Designing a nanobody against a DUF4440 domain-containing protein from Flavobacterium

Target, DUF4440 domain-containing protein: MKKLFLFAVLFASSASFAQDSASPEKIVEWFFSGLNQKTPAIMRPLLLNESVNFDTLMYINGEPKVVSRGATDFLNEFSNIPQSIKLEERISNVIVRNYGQTADVHMDYEFYVNDTLQHSGRNYFFLVAVDGQWKIAHTYDTRKSAK

Starting design, a nanobody, numbered sequentially along the chain shown: QVQLVESGGGLVQAGGSLRLSCAVSGRTSDVAQNGWFRQAPGKEREFVAGIILKYGLTYVADSAKGRFTISRDNAKNSVYLQMDSLKPEDTALYYCAAAVESNIFSVSQGEVYDYWGQGTQVTVSS

Folding the sequences together gives this model.
């Protein structure tokens, strides 16, 4: 019985979908870790491709504006951030919806620079499953107007 | 609201130096970050340097790193761009910009800046 059960577990690994791939929410956690570390090499493989957009609802002169950036431009910006600057995205109230081939992950966030809160809002991540791996296909965030 | 006036442009020989000034007036206490951008004829506007005032943190584009320095004089409400070791490819119209919110990820993105100056011409001859 016990030895036969171990063989059954090994045969379960022959399923077409391995259960050891990172979940959509884990991909997003790794993305924030890469951002906090200012490390494009951590973030880049989590993105579907170079065409992934990073959209932000901002308030410019009191008026709402959507600012869009491609993945390449977003990741290259980290070369302009001094290493002495500490960045931290603190997330909460995470909601995950998984549809098998697509997923949504969204959460509240607070963004800190050198331990001082800069702004807060809500992040939305849209993911697709490609070759058994979740990839970020689009991001959108809203920024709560501070003023 | 906030007005920006650039000065200090001109003609200079390659290898020379210029100091651009940006006088900030109006609601100067609303300004959280400043930037310098440039645009050569037939090219897109590009980031040169920026400063986040709260942290005193400066950013310099790769094309200008080691040659250009941004600074601020709070008493004069002025932002400066010191340009050393100038090259002919530095020839452009230089703009000062101001934003009421700091954006550490997007200092180089013109879209985040609320106010712009009229520009000052820098011409570097070989």
């Amino acid at each position: 019985m016990k030895k036969l059960f171990l063989f059954a577990v090994l045969f379960a690994s022959s399923a077409s979908f391995a259960q050891d791939s990172a979940s959509p929410e884990k991909i997003v956690e790794w993305f924030f870790s890469g951002l906090n570390q200012k490390t494009p090499a951590i973030m880049r493989p989590l993105l579907l491709n170079e065409s992934v957009n990073f959209d932000t609802l901002m308030y410019i002169n009191g008026e709402p504006k959507v600012v869009s950036r491609g993945a390449t431009d977003f990741l290259n910006e980290f070369s302009n951030i001094p290493q002495s600057i500490k960045l931290e995205e603190r997330i909460s109230n995470v909601i995950v919806r998984n549809y098998g081939q697509t997923a949504d992950v969204h959460m509240d966030y607070e963004f800190y620079v050198n331990d001082t809160l800069q702004h807060s809002g809500r992040n939305y991540f849209f993911l697709v499953a490609v070759d058994g791996q979740w990839k970020i296909a689009h991001t959108y965030d809203t920024r709560k107007s501070a003023k | 609201q906030v007005q920006l006036v650039e000065s200090g442009g001109g003609l200079v020989q390659a290898g020379g130096s210029l100091r651009l000034s940006c006088a900030v007036s109006g609601r100067t206490s609303d300004v959280a970050q400043n930037g310098w951008f440039r645009q050569a004829p037939g090219k897109e506007r590009e980031f040169v340097a920026g400063i986040i005032l709260k942290y005193g943190l400066t950013y310099v584009a790769d094309s200008a790193k080691g040659r250009f320095t941004i600074s601020r004089d709070n008493a004069k409400n002025s932002v400066y761009l010191q340009m050393d070791s100038l090259k002919p490819e530095d020839t452009a119209l230089y703009y000062c910009a101001a934003a009421v919110e700091s954006n550490i990820f997007s200092v180089s993105q013109g879209e985040v800046y609320d106010y712009w100056g009229q520009g000052t011409q820098v011409t570097v001859s070989s």

Every structure and every outcome below is computed, not measured, so each statement about binding is a prediction.

1. The starting design is the first reference. Its E111 sits in CDR3, the longest of the binding loops. What happens if this acidic residue becomes a large aromatic one, E111W?

Prediction: the design ranks worse, and the reference stands. In the reference, the binder's E111 lies against V67 of the target. With W111 the model settles on no reliable pose, so the new contacts are unknown. One possible reason is size: tryptophan is much bulkier than glutamate and may not fit here.

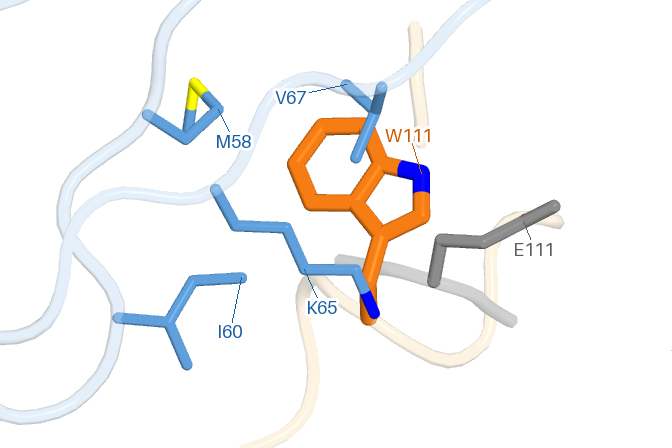
E111W in close-up, with the old side chain gray, the new one orange, and target residues M58, I60, K65 and V67 blue. The close-ups each come from a single predicted structure, whose polar contacts are dashed; the description keeps to bonds found in a majority of the models.

2. Two CDR3 positions change together in E101D/Q109P. One mutation shortens an acid; the other brings in a proline. Does the loop tolerate the pair?

Prediction: this design is expected to be a weaker binder than the reference, which is kept. Binder E101 has only a slight contact with the target's Y59, while Q109 packs against the target's R69. No dependable pose emerges for the pair. Proline's rigidity may disturb the loop, but the two mutations were not separated, so neither can be blamed.

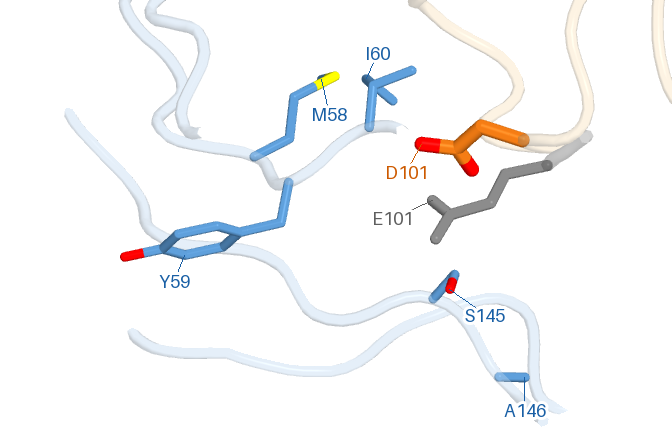
E101D in close-up, with target residues M58, Y59, I60, S145 and A146.

3. Y55 is in CDR2 and V112 in CDR3. In Y55Q/V112L, the first loses its aromatic ring and the second gains a little bulk. Better or worse?

Prediction: worse, so the reference is unchanged. Y55 packs on the target's V113 and Q118 and also hydrogen-bonds to Q118; V112 packs on the target's M58. The variant's pose is too uncertain to show what replaces these contacts. Glutamine is polar but has no ring to lay against V113, which may matter, although the paired mutation leaves the cause open.

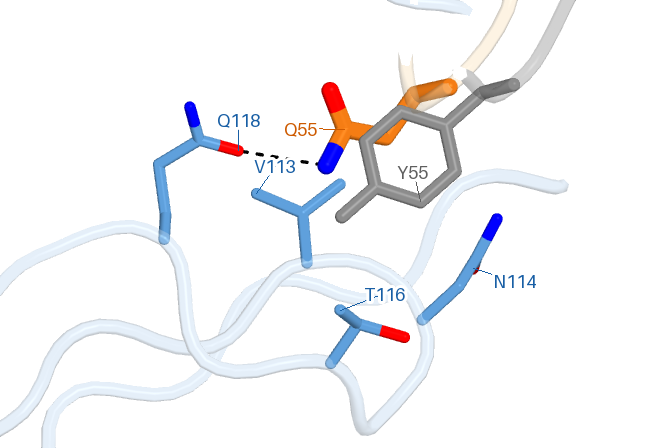
Y55Q in close-up, with target residues V113, N114, T116 and Q118.

4. Now Y55 changes alone, to a long, positively charged side chain: Y55R. Can arginine do tyrosine's job?

Prediction: the mutation is harmful, and the reference stays as it was. The tyrosine's contacts with V113 and Q118 of the target are again the ones at stake, and again the model gives no trustworthy pose for the variant. A likely reason is that arginine swaps an aromatic surface for a charge beside the nonpolar V113.

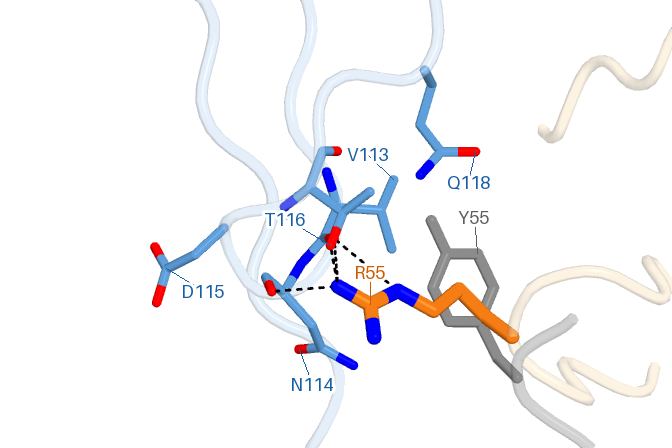
Y55R in close-up, with target residues V113, N114, D115, T116 and Q118.

5. Y59, also in CDR2, becomes acidic while V112 grows by one carbon: Y59E/V112I. How does this design compare?

Prediction: it ranks worse than the reference, which carries on. In the reference, the binder's Y59 packs on the target's N80 and I81, and V112 packs on M58. The variant's own contacts cannot be read with confidence. Glutamate offers I81 a charge instead of a ring, a plausible cost, but V112I could contribute too.

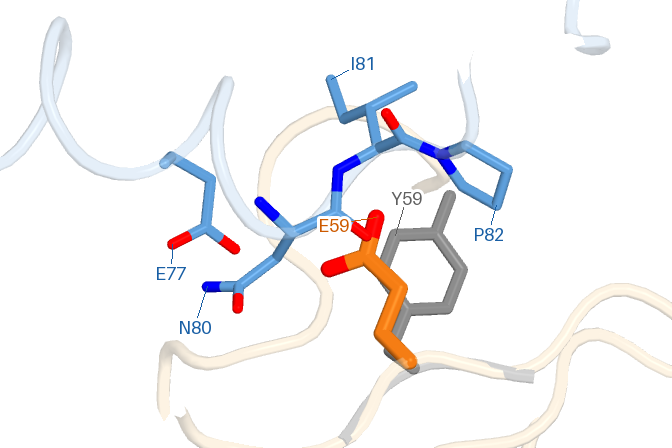
Y59E in close-up, with the variant laid onto the earlier design's pose and target residues E77, N80, I81 and P82.

6. In CDR3, I104S/V112E replaces two greasy side chains with a small polar one and an acidic one. What does the interface make of that?

Prediction: the pair is roughly harmless, ranking about level with the reference, and it is not carried forward. I104 packs on the target's I81, F111 and V113; S104 only grazes H119 and R143. E112 still packs on M58 and adds a salt bridge with R143. The binder also shifts, with Y55 giving up Q118 and packing on I85. The new charge pairing may offset the lost greasy contact.

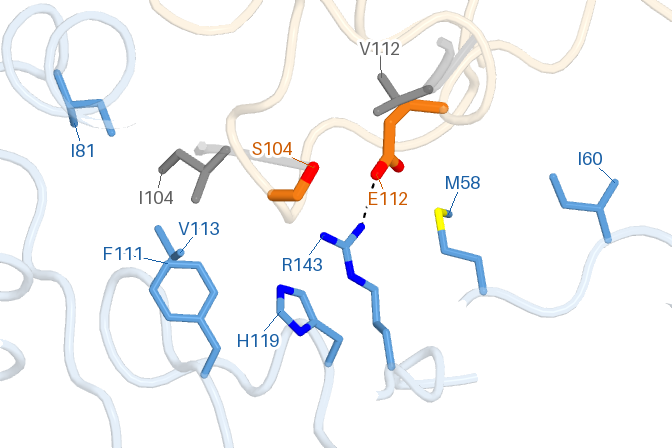
I104S/V112E in close-up, with target residues M58, I60, I81, F111, V113, H119 and R143.

7. A gentler test of the same position is I104V, which trims one carbon and keeps the side chain nonpolar. Does so small a cut register?

Prediction: hardly; the design ranks about the same, and the reference is retained. V104 keeps F111 of the target but no longer packs on I81 or V113. Elsewhere, the binder's Q109 gains a hydrogen bond to the backbone of S68, while D114 loses one to the backbone of N61. These gains and losses may roughly cancel.

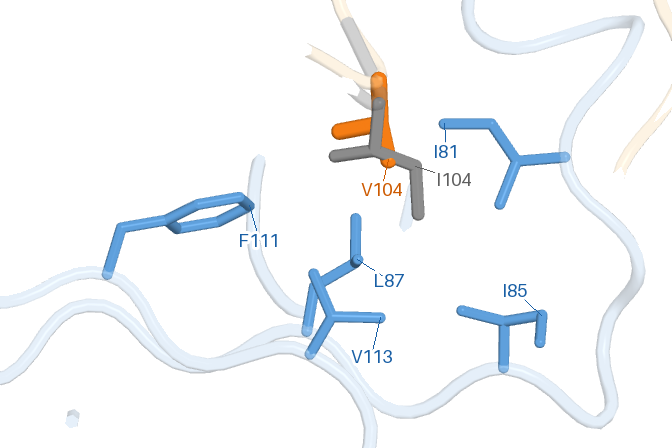
I104V in close-up, with target residues I81, I85, L87, F111 and V113.

8. L57W/S106I enlarges a CDR2 side chain into an aromatic one and turns a small polar CDR3 residue greasy. Where does this design land?

Prediction: it ranks far better, and both mutations enter the new reference. L57 packed only on the target's I85; W57 packs on I81, P82 and L87. S106 had a hydrogen bond to R69; I106 packs on M58, R69 and R143, and its backbone hydrogen-bonds to E77. Around them, the binder's Y59 moves from N80 and I81 to E77, and D62 gains a hydrogen bond to N76. More nonpolar surface against the target probably helps, but the pair's credit cannot be divided.

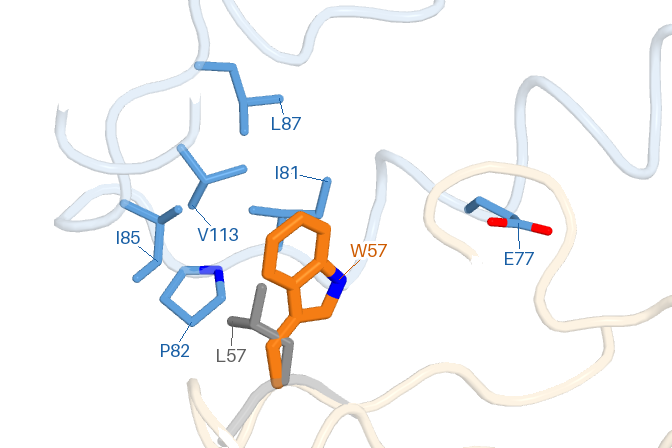
L57W in close-up, with the old binder laid onto the new pose and target residues E77, I81, P82, I85, L87 and V113.

9. S108 lies in CDR3, and S108K makes it long and positive. The target has acidic residues nearby, D73 and E77. Does the added charge pay?

Prediction: no, the design is expected to be a weaker binder, and the reference holds. S108 makes only light contact with D73 and E77, whereas K108 packs on E77. Yet D62 loses its hydrogen bond to N76, and Y55 and I104 both stop packing on Q118. Opposite charges should attract, so the local contact does not explain the result; the losses elsewhere may.

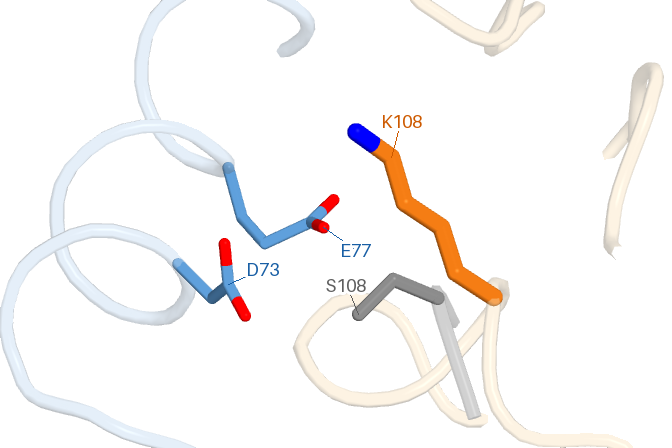
S108K in close-up, with target residues D73 and E77.

10. Y55L/E101S returns to the CDR2 tyrosine, this time with a nonpolar replacement, and swaps a CDR3 acid for a small polar residue. Is greasiness at 55 enough?

Prediction: the design ranks worse, leaving the reference in place. L55 still packs on the target's V113 but loses both the packing and the hydrogen bond to Q118. E101 had only a faint contact with S145, and S101 has no steady one. Leucine has no hydroxyl to bond with Q118, which may explain the drop, though E101S was changed at the same time.

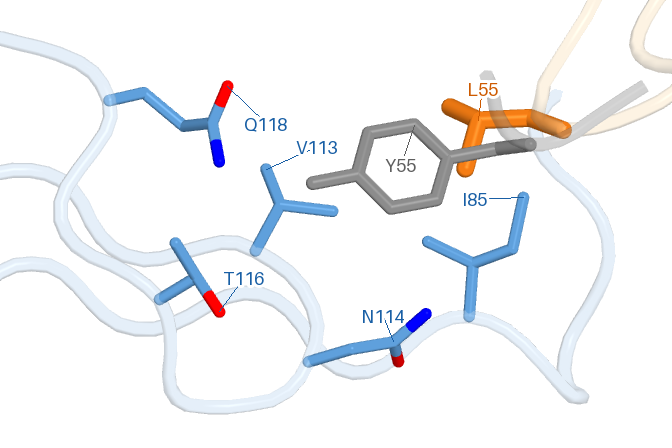
Y55L in close-up, with target residues I85, V113, N114, T116 and Q118.

11. I106D puts a negative charge in CDR3, at a spot facing two target arginines. Do charge pairs beat a greasy side chain here?

Prediction: they do not; the mutation is harmful, and the reference keeps I106. D106 forms salt bridges with R69 and R143, but the packing on M58 and the backbone hydrogen bond to E77 disappear. The backbone of I104 also loses its hydrogen bond to R143. The new charge pairs probably fail to repay the lost nonpolar contact.

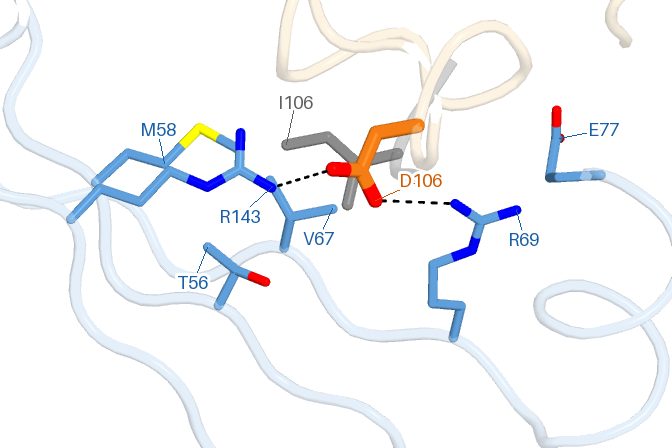
I106D in close-up, with target residues T56, M58, V67, R69, E77 and R143.

12. Position 104 in CDR3 has already been made smaller. I104F makes it larger and aromatic. What follows?

Prediction: the design ranks better, and F104 joins the reference. I104 packed on the target's F111 and Q118; F104 keeps both and adds V113, while its backbone still hydrogen-bonds to R143. Y55 stops packing on Q118 and V107 stops packing on E77, so the gain has a price. The wider aromatic surface against F111 and V113 is the likely benefit.

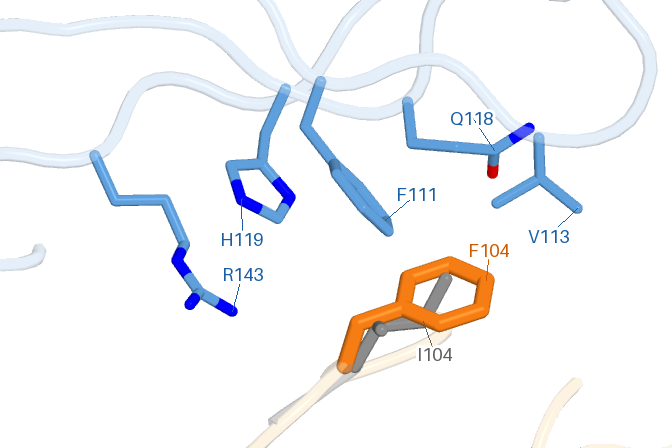
I104F in close-up, with target residues F111, V113, Q118, H119 and R143.

13. Next door, N103L replaces a polar CDR3 residue with a nonpolar one of similar size. Would more grease help here too?

Prediction: the design is expected to be a weaker binder, and the reference remains. N103 only brushes M58 and R143 of the target, and L103 only brushes R143. The binder's E111 even gains packing on V67. The contacts do not account for the loss.

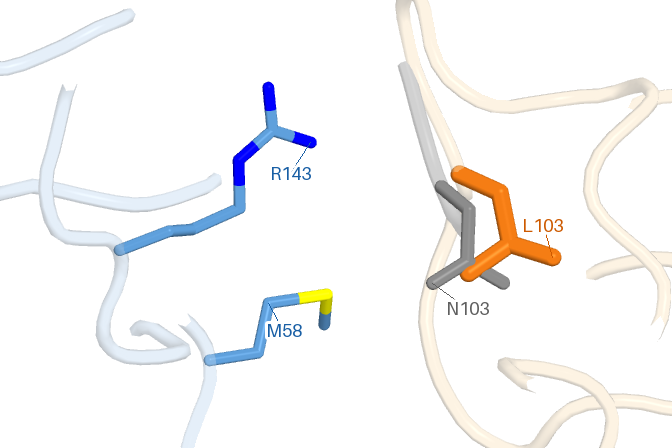
N103L in close-up, with target residues M58 and R143.

14. F105, in the middle of CDR3, becomes long and positively charged in F105R. How much does the interface care?

Prediction: a great deal. The design ranks far worse, and the reference is untouched. F105 packs on the target's L35, F74, F78 and F111, and its backbone hydrogen-bonds to R69 and E77. R105 keeps only F78 and sits near R143, a like charge. Placing a charge where aromatic and aliphatic residues surround the ring is probably costly.

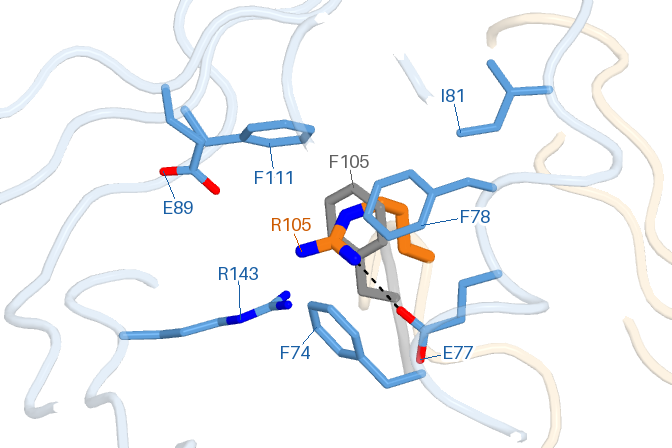
F105R in close-up, with target residues F74, E77, F78, I81, E89, F111 and R143.

15. F104L keeps position 104 nonpolar but removes the ring. Is the aromatic character needed?

Prediction: apparently so, as the design ranks worse and the reference keeps F104. L104 holds on to F111, Q118 and the backbone hydrogen bond to R143, but no longer packs on V113. W57 also loses its hydrogen bond to the backbone of E77, and F105 its packing on L35. Leucine's smaller surface may be the reason.

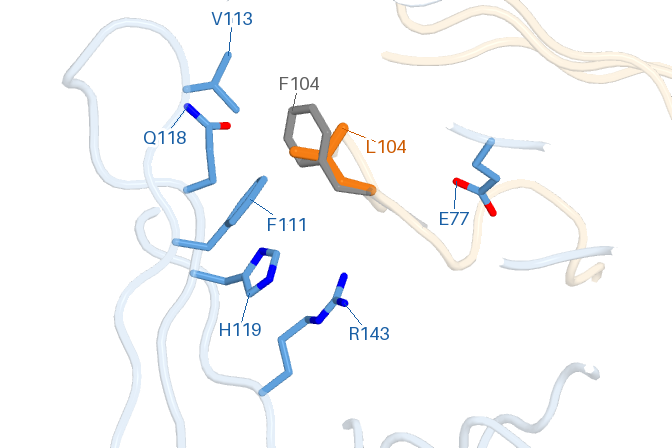
F104L in close-up, with target residues E77, F111, V113, Q118, H119 and R143.

16. Y59N/F105R trims the CDR2 tyrosine to a small polar residue and sets arginine at 105 once more. Can the pair work together?

Prediction: the design ranks far worse, so the reference continues. Y59 packs on the target's N76 and E77, while N59 merely skims them and N80. R105 gains a salt bridge with E77, yet lies near the like-charged R69 and R143 and loses L35, F74 and F111. F105R alone was already strongly harmful; what Y59N adds is unclear.

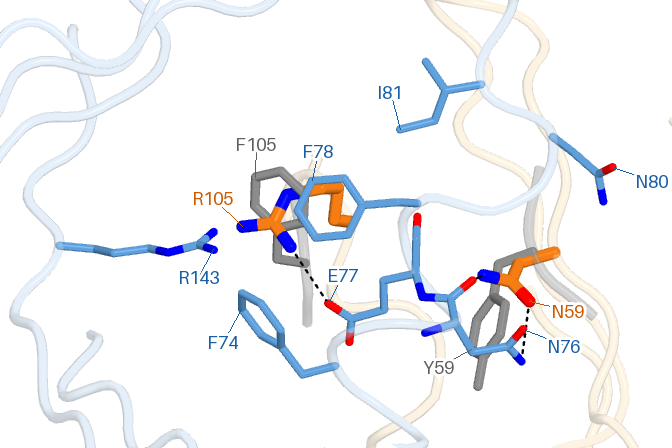
Y59N/F105R in close-up, with target residues F74, N76, E77, F78, N80, I81 and R143.

17. V107M swaps a short, branched CDR3 side chain for a longer, flexible one, still nonpolar. Does the extra reach matter?

Prediction: it is helpful; the design ranks better, and M107 is carried forward. V107 touched E77 through a backbone hydrogen bond, whereas M107 packs on E77 with its side chain. Nearby, Y59 now packs on and hydrogen-bonds to D73, and S108 hydrogen-bonds to D73 as well. Methionine's greater length may explain the new packing.

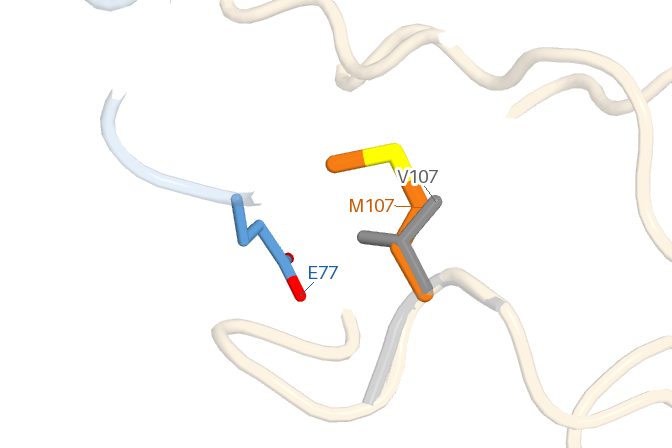
V107M in close-up, with target residue E77.

The best design overall carries L57W, S106I, I104F and V107M, and is predicted to rank far better than the starting design.

Final design: QVQLVESGGGLVQAGGSLRLSCAVSGRTSDVAQNGWFRQAPGKEREFVAGIILKYGWTYVADSAKGRFTISRDNAKNSVYLQMDSLKPEDTALYYCAAAVESNFFIMSQGEVYDYWGQGTQVTVSS

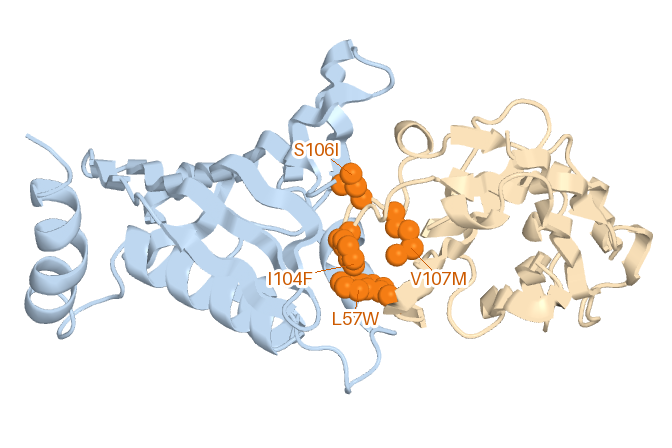
The whole final complex, with the target pale blue, the binder pale orange, and the side chains that differ from the start shown as orange spheres.

What this target wants from a binder, as far as the predictions go, is a mostly nonpolar, aromatic-rich CDR3 supported by aromatic residues in CDR2. F105 is the clearest anchor: its ring sits among the target's L35, F74, F78 and F111, and arginine there is strongly disfavored, alone or in a pair. Position 104 favors phenylalanine, which packs on F111, V113, Q118 and H119. Leucine is worse, while valine was about as good as isoleucine in the starting design.

Position 106 favors a nonpolar side chain, packed on M58, R69 and R143; aspartate fares worse despite its salt bridges. Position 107 favors methionine over valine, against E77. W57 packs on I81 and L87, but it arrived together with I106, so its own share is unknown.

Y55 is best left as tyrosine, which can pack on V113 and hydrogen-bond to Q118. Arginine alone is worse there, and glutamine and leucine also did worse, each alongside another mutation. Y59, which meets D73, N76 and E77, looks worth keeping, but its replacements were never tested alone. S108 should stay small and polar rather than become lysine.

V112 contacts M58, but its changes always came in pairs, so its needs remain open. At the edge of the site, tryptophan at 111 and leucine at 103 are disfavored. Above all, the predictions favor avoiding charge in the greasy center of the interface, and not trusting a new salt bridge to make up for lost nonpolar packing.